The target is SH3 domain-binding glutamic acid-rich-like protein.

Target sequence: MVVRVFIASSSGFVAIKKKQQDVVRFLEANKIEFEEVDITMSEEQRQWMYKNIPPEKKPAQGNPLPPQIFSGDRYCGDYDSFFEAKESNTVFSFLGLKPRLTSKGLHPKGWLTQRKSAH

Starting minibinder sequence: SIDRVIERFPSRRIRRILRRVARYLRRKGLSRLKARFARFLERFGQSIPYYAGELERFLDRGEYKKVEKLVRYILWQFGENQ

This is the structural model for those sequences.
Amino acid sequence: MVVRVFIASSSGFVAIKKKQQDVVRFLEANKIEFEEVDITMSEEQRQWMYKNIPPEKKPAQGNPLPPQIFSGDRYCGDYDSFFEAKESNTVFSFLGLKPRLTSKGLHPKGWLTQRKSAH
Amino acid sequence: SIDRVIERFPSRRIRRILRRVARYLRRKGLSRLKARFARFLERFGQSIPYYAGELERFLDRGEYKKVEKLVRYILWQFGENQ
């Protein structure tokens, strides 16, 4: 299962470009495996993205704008959903991934307890 | 006509880019796409400056298939009926 970020390589709006960059940079910084899918150059991928966003999550008019985030074939959300997950420290849950250990490799409670037991 | 719509743009740079796009679409016989793009320019032309740099870059590099794909994406982004 691979995280997929649908982006427009020629988005036309600075705000969209920055949103796409924010998602990609976050995933890179957290060493999350992902693929970028360019919907500017592929009508097929654009149609797949549209079809696989739940109807209740689509805009009332027009088309859903990038970035759009999937975990495999499962829709995770748009930029606003990703931003909220970042603010709440729930991005891994948002992506359907197991929580990551911090730079020290600590796992909540379990690792610390295990360390004590080893002594 | 797309030519009349293009000439209404105040920016000389934008008009030049759009003329190059229109010429390509005409040469490839993409008359339906050209007509849809003309409607877009008439209804949403104020948005075209956001794409002008990318269009110009593709044109300058001779990447005309990317110009066509970008035009199709723009029409999709603004909800033009297929």

All structures and outcomes here come from computation, and none has been measured in an experiment.

## Design 1: position 73

What does phenylalanine in place of Tyr73, in the binder's fourth helix, do to the starting design?

Result: The substitution is predicted to be harmless, and the starting design remains the running best. Both rings lie against the target's Ala8, Ile39, Thr40 and Arg46, which suggests that the tyrosine hydroxyl adds little. Nearby, binder Leu70 picks up a contact with target Met41 as binder Lys66 loses its own.

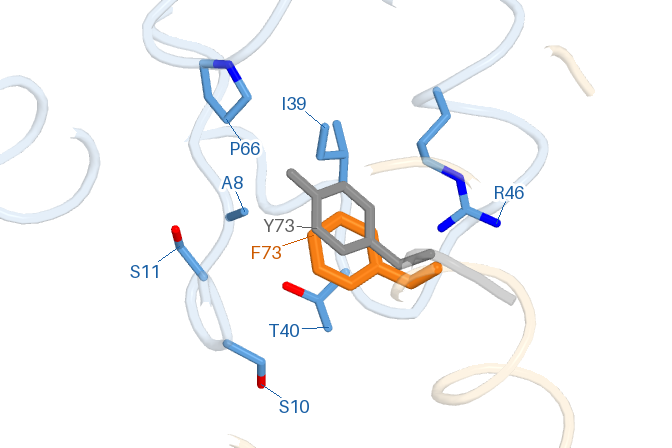
Phenylalanine (orange) in place of Tyr73 (gray), with target residues including Ala8, Ile39, Thr40 and Arg46 in blue. In every panel, a dashed line is a polar contact in that particular model; the text goes by what most predictions agree on, which may be fewer bonds.

## Design 2: position 58

How does the binder fare with arginine in place of Phe58, in its third helix?

Result: The prediction is essentially unchanged, and Phe58 stays. Phenylalanine rests on target Met41, whereas arginine only grazes it. An aromatic ring is a natural partner for methionine, but this particular contact seems dispensable.

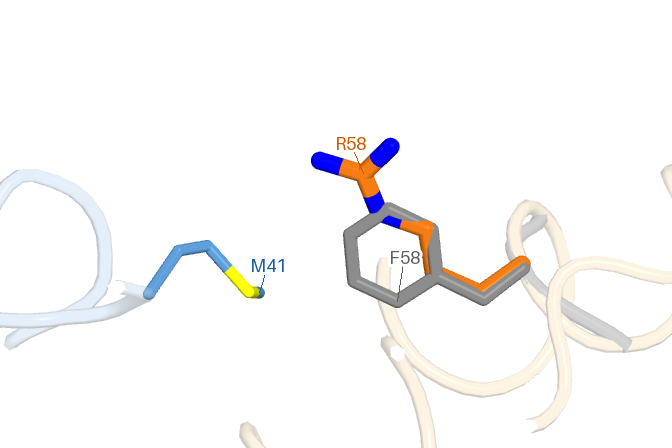
Arginine in place of Phe58 near target Met41, with the old binder superimposed on the new pose.

## Design 3: position 73

What follows from leucine in place of the binder's Tyr73?

Result: This design comes out behind in the prediction and is set aside. Tyrosine covers target Ala8, Ile39, Thr40 and Arg46, while the leucine model is too uncertain to show contacts. Leucine is hydrophobic, but it may lack the broad, flat face needed to span this patch.

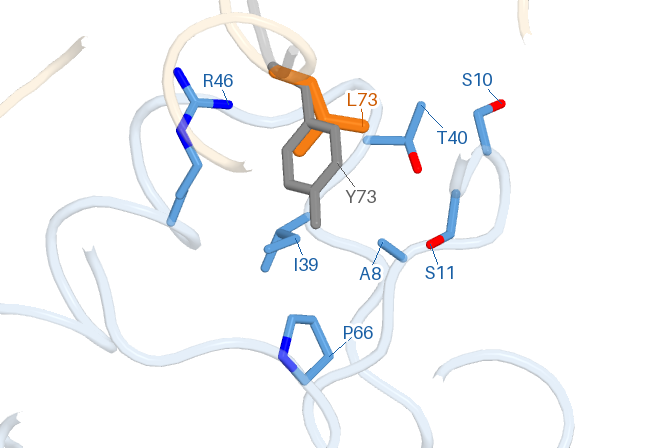
Leucine in place of Tyr73, shown with target Ala8, Ile39, Thr40 and Arg46.

## Design 4: position 69

Glutamate in place of Lys69 reverses a charge in the binder's fourth helix. What is the effect?

Result: It is a predicted loss, so Lys69 is kept. Lysine lies along target Met41 and hydrogen-bonds to its backbone. Glutamate cannot be placed reliably, though a shorter, negatively charged side chain is plausibly a poorer neighbour for methionine.

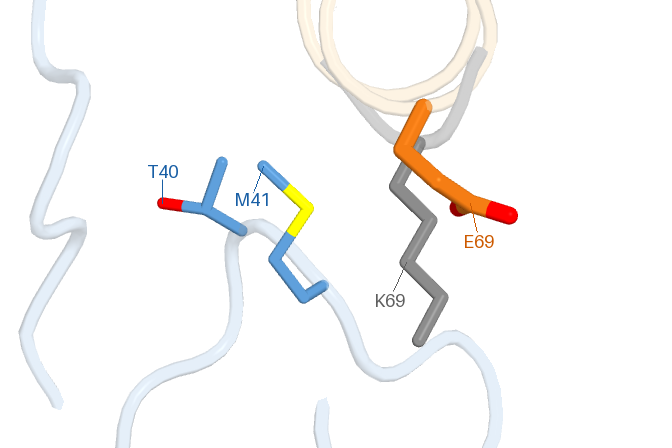
Glutamate in place of Lys69, with target Thr40 and Met41.

## Design 5: position 54

Where does glutamine in place of Glu54, in the binder's third helix, leave the design?

Result: It comes out about level with the running best in the prediction, and Glu54 stays. Glutamate sits against target Ser10 and forms a hydrogen bond with it, while neutral glutamine makes only a glancing contact. The contacts do not explain why losing the bond costs so little.

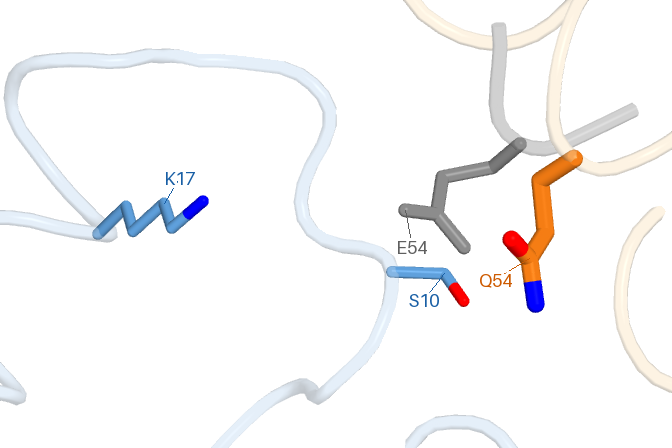
Glutamine in place of Glu54, with target Ser10 and Lys17.

## Design 6: position 77

What happens with valine in place of Gln77, at the end of the binder's fourth helix?

Result: The substitution is predicted to be helpful, and Val77 joins the running best. Glutamine leans on target Leu65, whereas valine lightly brushes both Leu65 and Phe13 of the target. Such faint contacts do not explain the gain, although a small nonpolar residue may suit these hydrophobic neighbours better than a polar amide.

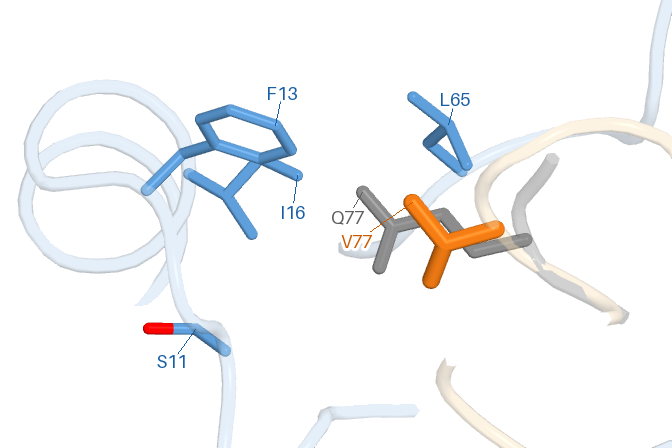
Valine in place of Gln77, with target Ser11, Phe13, Ile16 and Leu65.

## Design 7: position 54

With Val77 carried forward, how does methionine in place of the binder's Glu54 compare?

Result: It is predicted to destabilize the complex greatly and is dropped. Methionine still meets target Ser10 but forms no hydrogen bond, and binder Trp76 loses a contact with target Pro64. Since glutamine gives up the same bond harmlessly, the likelier causes are a nonpolar group beside the serine hydroxyl or the disturbance at Trp76.

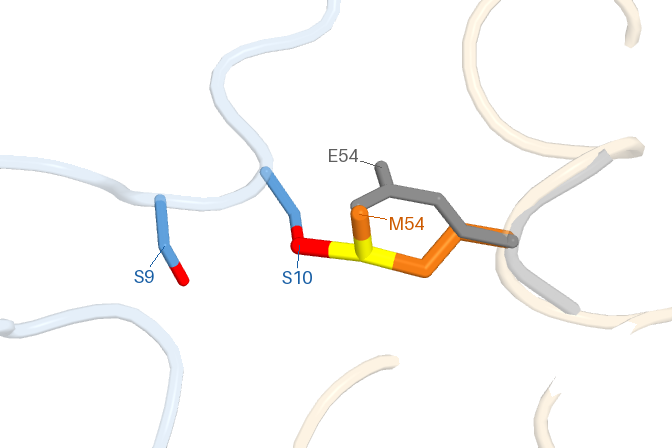
Methionine in place of Glu54, beside target Ser9 and Ser10.

## Design 8: position 77

How does the complex respond to tryptophan in place of the binder's Val77?

Result: The design falls far behind in the prediction, and Val77 stays. Valine just reaches target Phe13 and Leu65, while no dependable arrangement emerges with tryptophan. The large indole may not fit the available space, however hydrophobic its surroundings.

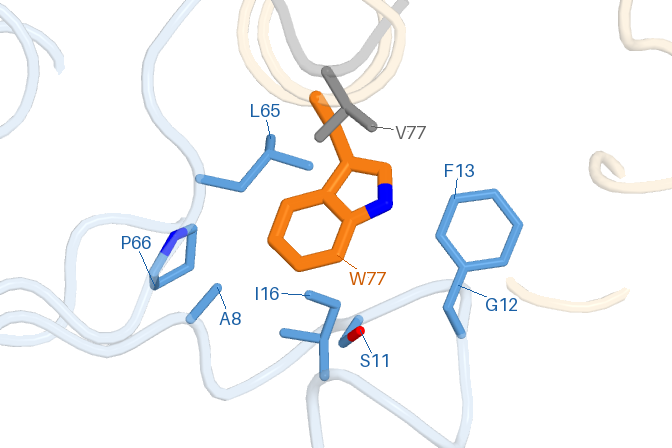
Tryptophan in place of Val77, shown with target Phe13, Ile16, Leu65 and Pro66.

## Design 9: position 78

What comes of tryptophan in place of Phe78, in the loop after the binder's fourth helix?

Result: This substitution is predicted to be harmful, so Phe78 remains. Either ring rests against target Phe13, and the contacts give no reason for the difference. The smaller ring may simply make the better-fitting aromatic pair.

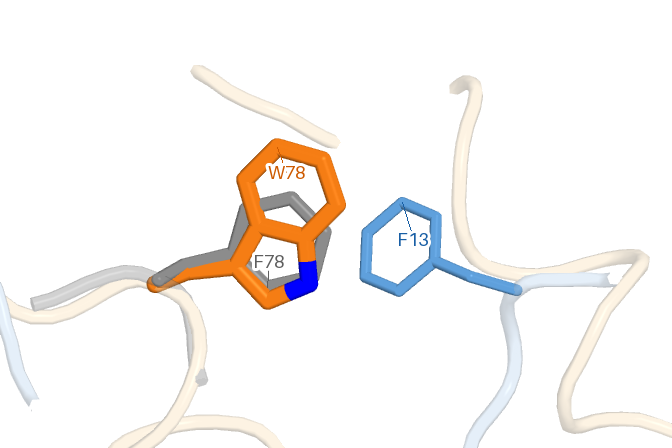
Tryptophan in place of Phe78, next to target Phe13.

## Design 10: position 69

What does isoleucine in place of the binder's Lys69 do?

Result: The prediction puts it behind the running best, which keeps Lys69. Isoleucine maintains contact with target Met41 but has no side-chain donor for the hydrogen bond to its backbone. Its short, branched shape may also follow this surface less well than lysine's flexible chain.

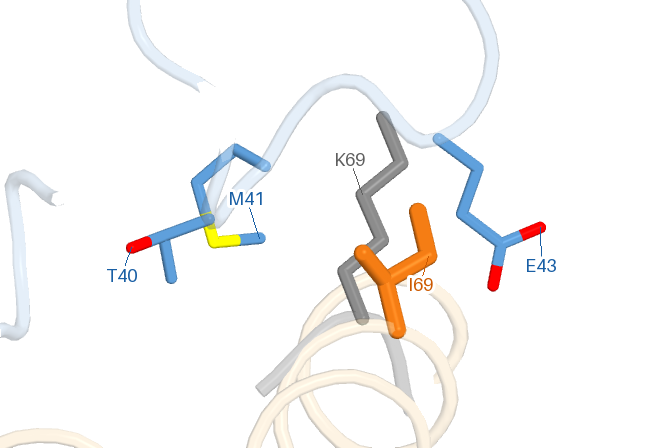
Isoleucine in place of Lys69, with target Thr40, Met41 and Glu43.

## Design 11: position 76

How does phenylalanine in place of Trp76, in the binder's fourth helix, affect the design?

Result: The predicted loss is large, and Trp76 is retained. Tryptophan spreads across target Ile39, Arg46, Met49, Asn63 and Pro64, and its backbone hydrogen-bonds to Asn63. Phenylalanine preserves that bond but reaches only Arg46 and Asn63. The lost partners are all nonpolar, suggesting that the indole's value lies in the hydrophobic surface it covers.

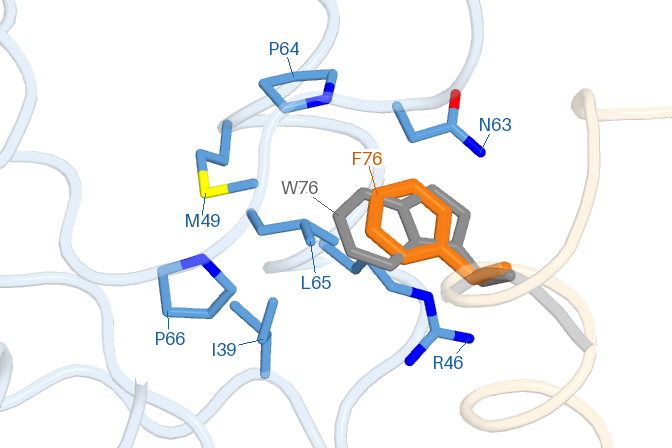
Phenylalanine in place of Trp76, shown with target Ile39, Arg46, Met49, Asn63 and Pro64.

## Design 12: position 76

What is the outcome with isoleucine in place of the binder's Trp76?

Result: It is predicted to be very harmful and is not carried forward. The modelled geometry is too doubtful to assign new contacts. A compact aliphatic side chain probably cannot bridge from target Ile39 and Met49 to Asn63 and Pro64 as tryptophan does.

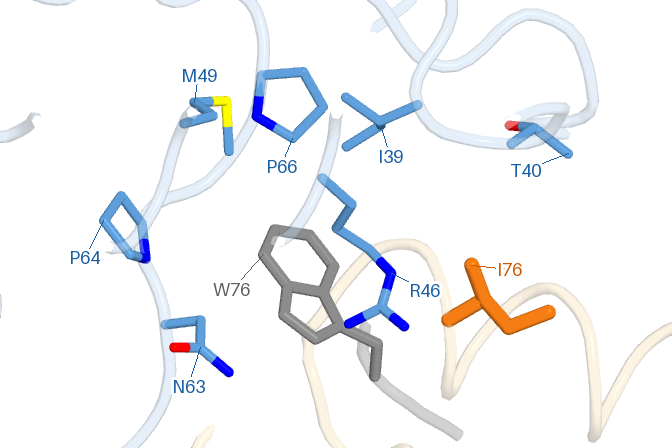
Isoleucine in place of Trp76, shown with target Ile39, Arg46, Met49, Asn63 and Pro64.

## Design 13: position 54

Aspartate in place of Glu54 shortens a binder side chain while keeping its charge. What is the effect?

Result: This is a predicted gain, and Asp54 enters the running best alongside Val77. Like glutamate, aspartate touches target Serine 10 and hydrogen-bonds to it, and binder Leu70 gains a contact with the same serine. The shorter chain may let the surfaces settle closer, and it has less flexibility to give up on forming the bond.

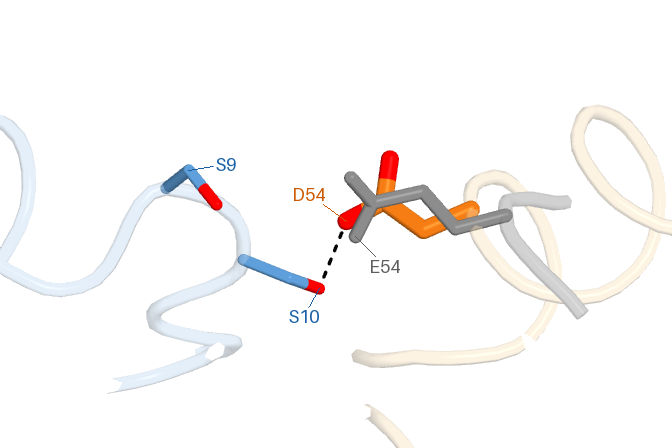
Aspartate in place of Glu54, beside target Ser9 and Ser10.

## Design 14: position 73

On this new background, how does valine in place of the binder's Tyr73 fare?

Result: It comes out far behind in the prediction, so Tyr73 stays. The valine model offers no trustworthy contacts to compare with tyrosine's hold on target Ala8, Ile39, Thr40 and Arg46. Valine is smaller than leucine and less suited to a helix, and either property could contribute to its larger loss.

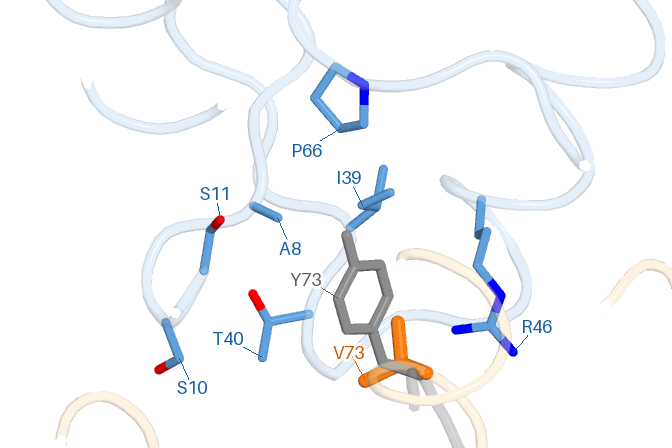
Valine in place of Tyr73, shown with target Ala8, Ile39, Thr40 and Arg46.

## Design 15: position 69

What happens with methionine in place of the binder's Lys69?

Result: The substitution is predicted to be harmless, and the running best keeps Lys69. Methionine lies against target Met41 without the backbone hydrogen bond, just as isoleucine does. Their different outcomes suggest that a long, unbranched side chain matters more here than the bond or the positive charge.

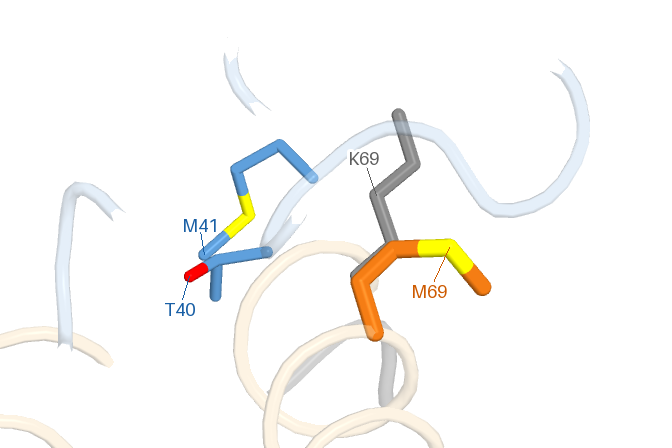
Methionine in place of Lys69, with target Thr40 and Met41.

## Design 16: position 73

Where does asparagine in place of the binder's Tyr73 leave the design?

Result: A large predicted loss keeps it out of the running best. How this variant would meet target Ala8, Ile39, Thr40 and Arg46 is unresolved. Of the replacements tried, only phenylalanine matches tyrosine, which points to the aromatic ring as the useful feature.

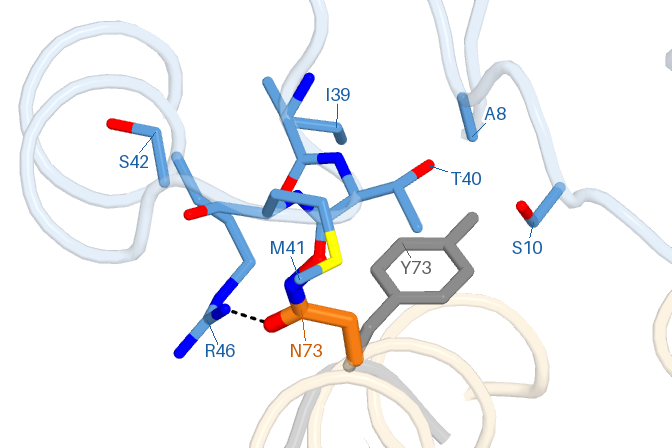
Asparagine in place of Tyr73, shown with target Ala8, Ile39, Thr40 and Arg46.

## Design 17: position 80

What follows from aspartate in place of Glu80, in the binder's C-terminal loop?

Result: The predicted effect is neutral, and Glu80 remains. Glutamate only skims target Asn63, and aspartate makes no lasting contact with the target. At the fringe of the interface, there is apparently little to lose.

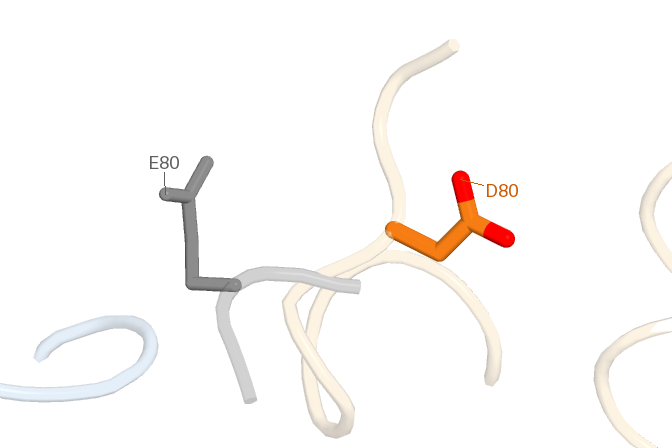
Aspartate in place of Glu80, with the old binder superimposed on the new pose and no target residue near enough to draw.

## Design 18: position 79

How does the complex respond to proline in place of Gly79, in the same binder loop?

Result: Proline is predicted to stabilize the complex and joins the running best. Glycine has no consistent contact with the target, whereas proline lightly meets target Gly62 and Asn63. Because its ring restricts the backbone, proline may help more by steadying the loop beside binder Phe78 than through those faint contacts.

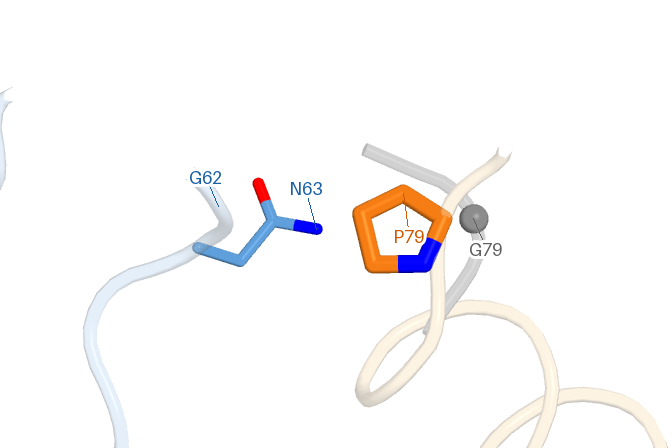
Proline in place of Gly79, near target Gly62 and Asn63.

## The overall best design

The best design carries aspartate in place of Glu54, valine in place of Gln77 and proline in place of Gly79. It comes out far ahead of the starting design in the prediction, and its interface is modelled with confidence.

Final sequence: SIDRVIERFPSRRIRRILRRVARYLRRKGLSRLKARFARFLERFGQSIPYYAGDLERFLDRGEYKKVEKLVRYILWVFPENQ

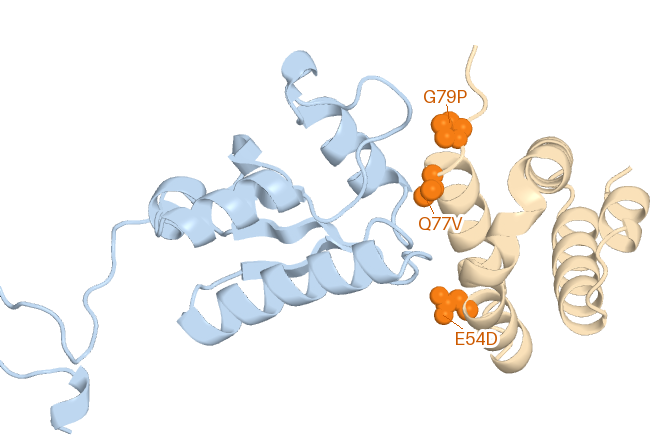
The whole final complex, with the target in pale blue, the binder in pale orange and the side chains of binder Asp54, Val77 and Pro79 as orange spheres.

## What this target wants from a binder

The predictions favor an interface built on large aromatic residues in the binder's fourth helix. Position 76 does best with tryptophan, covering target Ile39, Arg46, Met49, Asn63 and Pro64. Position 73 accepts tyrosine or phenylalanine against target Ala8, Ile39, Thr40 and Arg46.

Around this core, they favor a polar residue at binder position 54, preferably aspartate, facing target Ser10, and a long, flexible lysine or methionine at 69 along target Met41. In the final model, Lys69 keeps that contact without its hydrogen bond. Valine is preferred at 77 beside target Leu65, phenylalanine at 78 against target Phe13, and proline at 79. Binder Tyr50 and Tyr51 contact the target loop from Ser11 to Phe13, but their importance is untested, while positions 58 and 80 tolerate the substitutions tried.

The predictions disfavor shrinking binder position 76, removing the ring at 73, tryptophan at 77 or 78, methionine at 54, and glutamate or isoleucine at 69.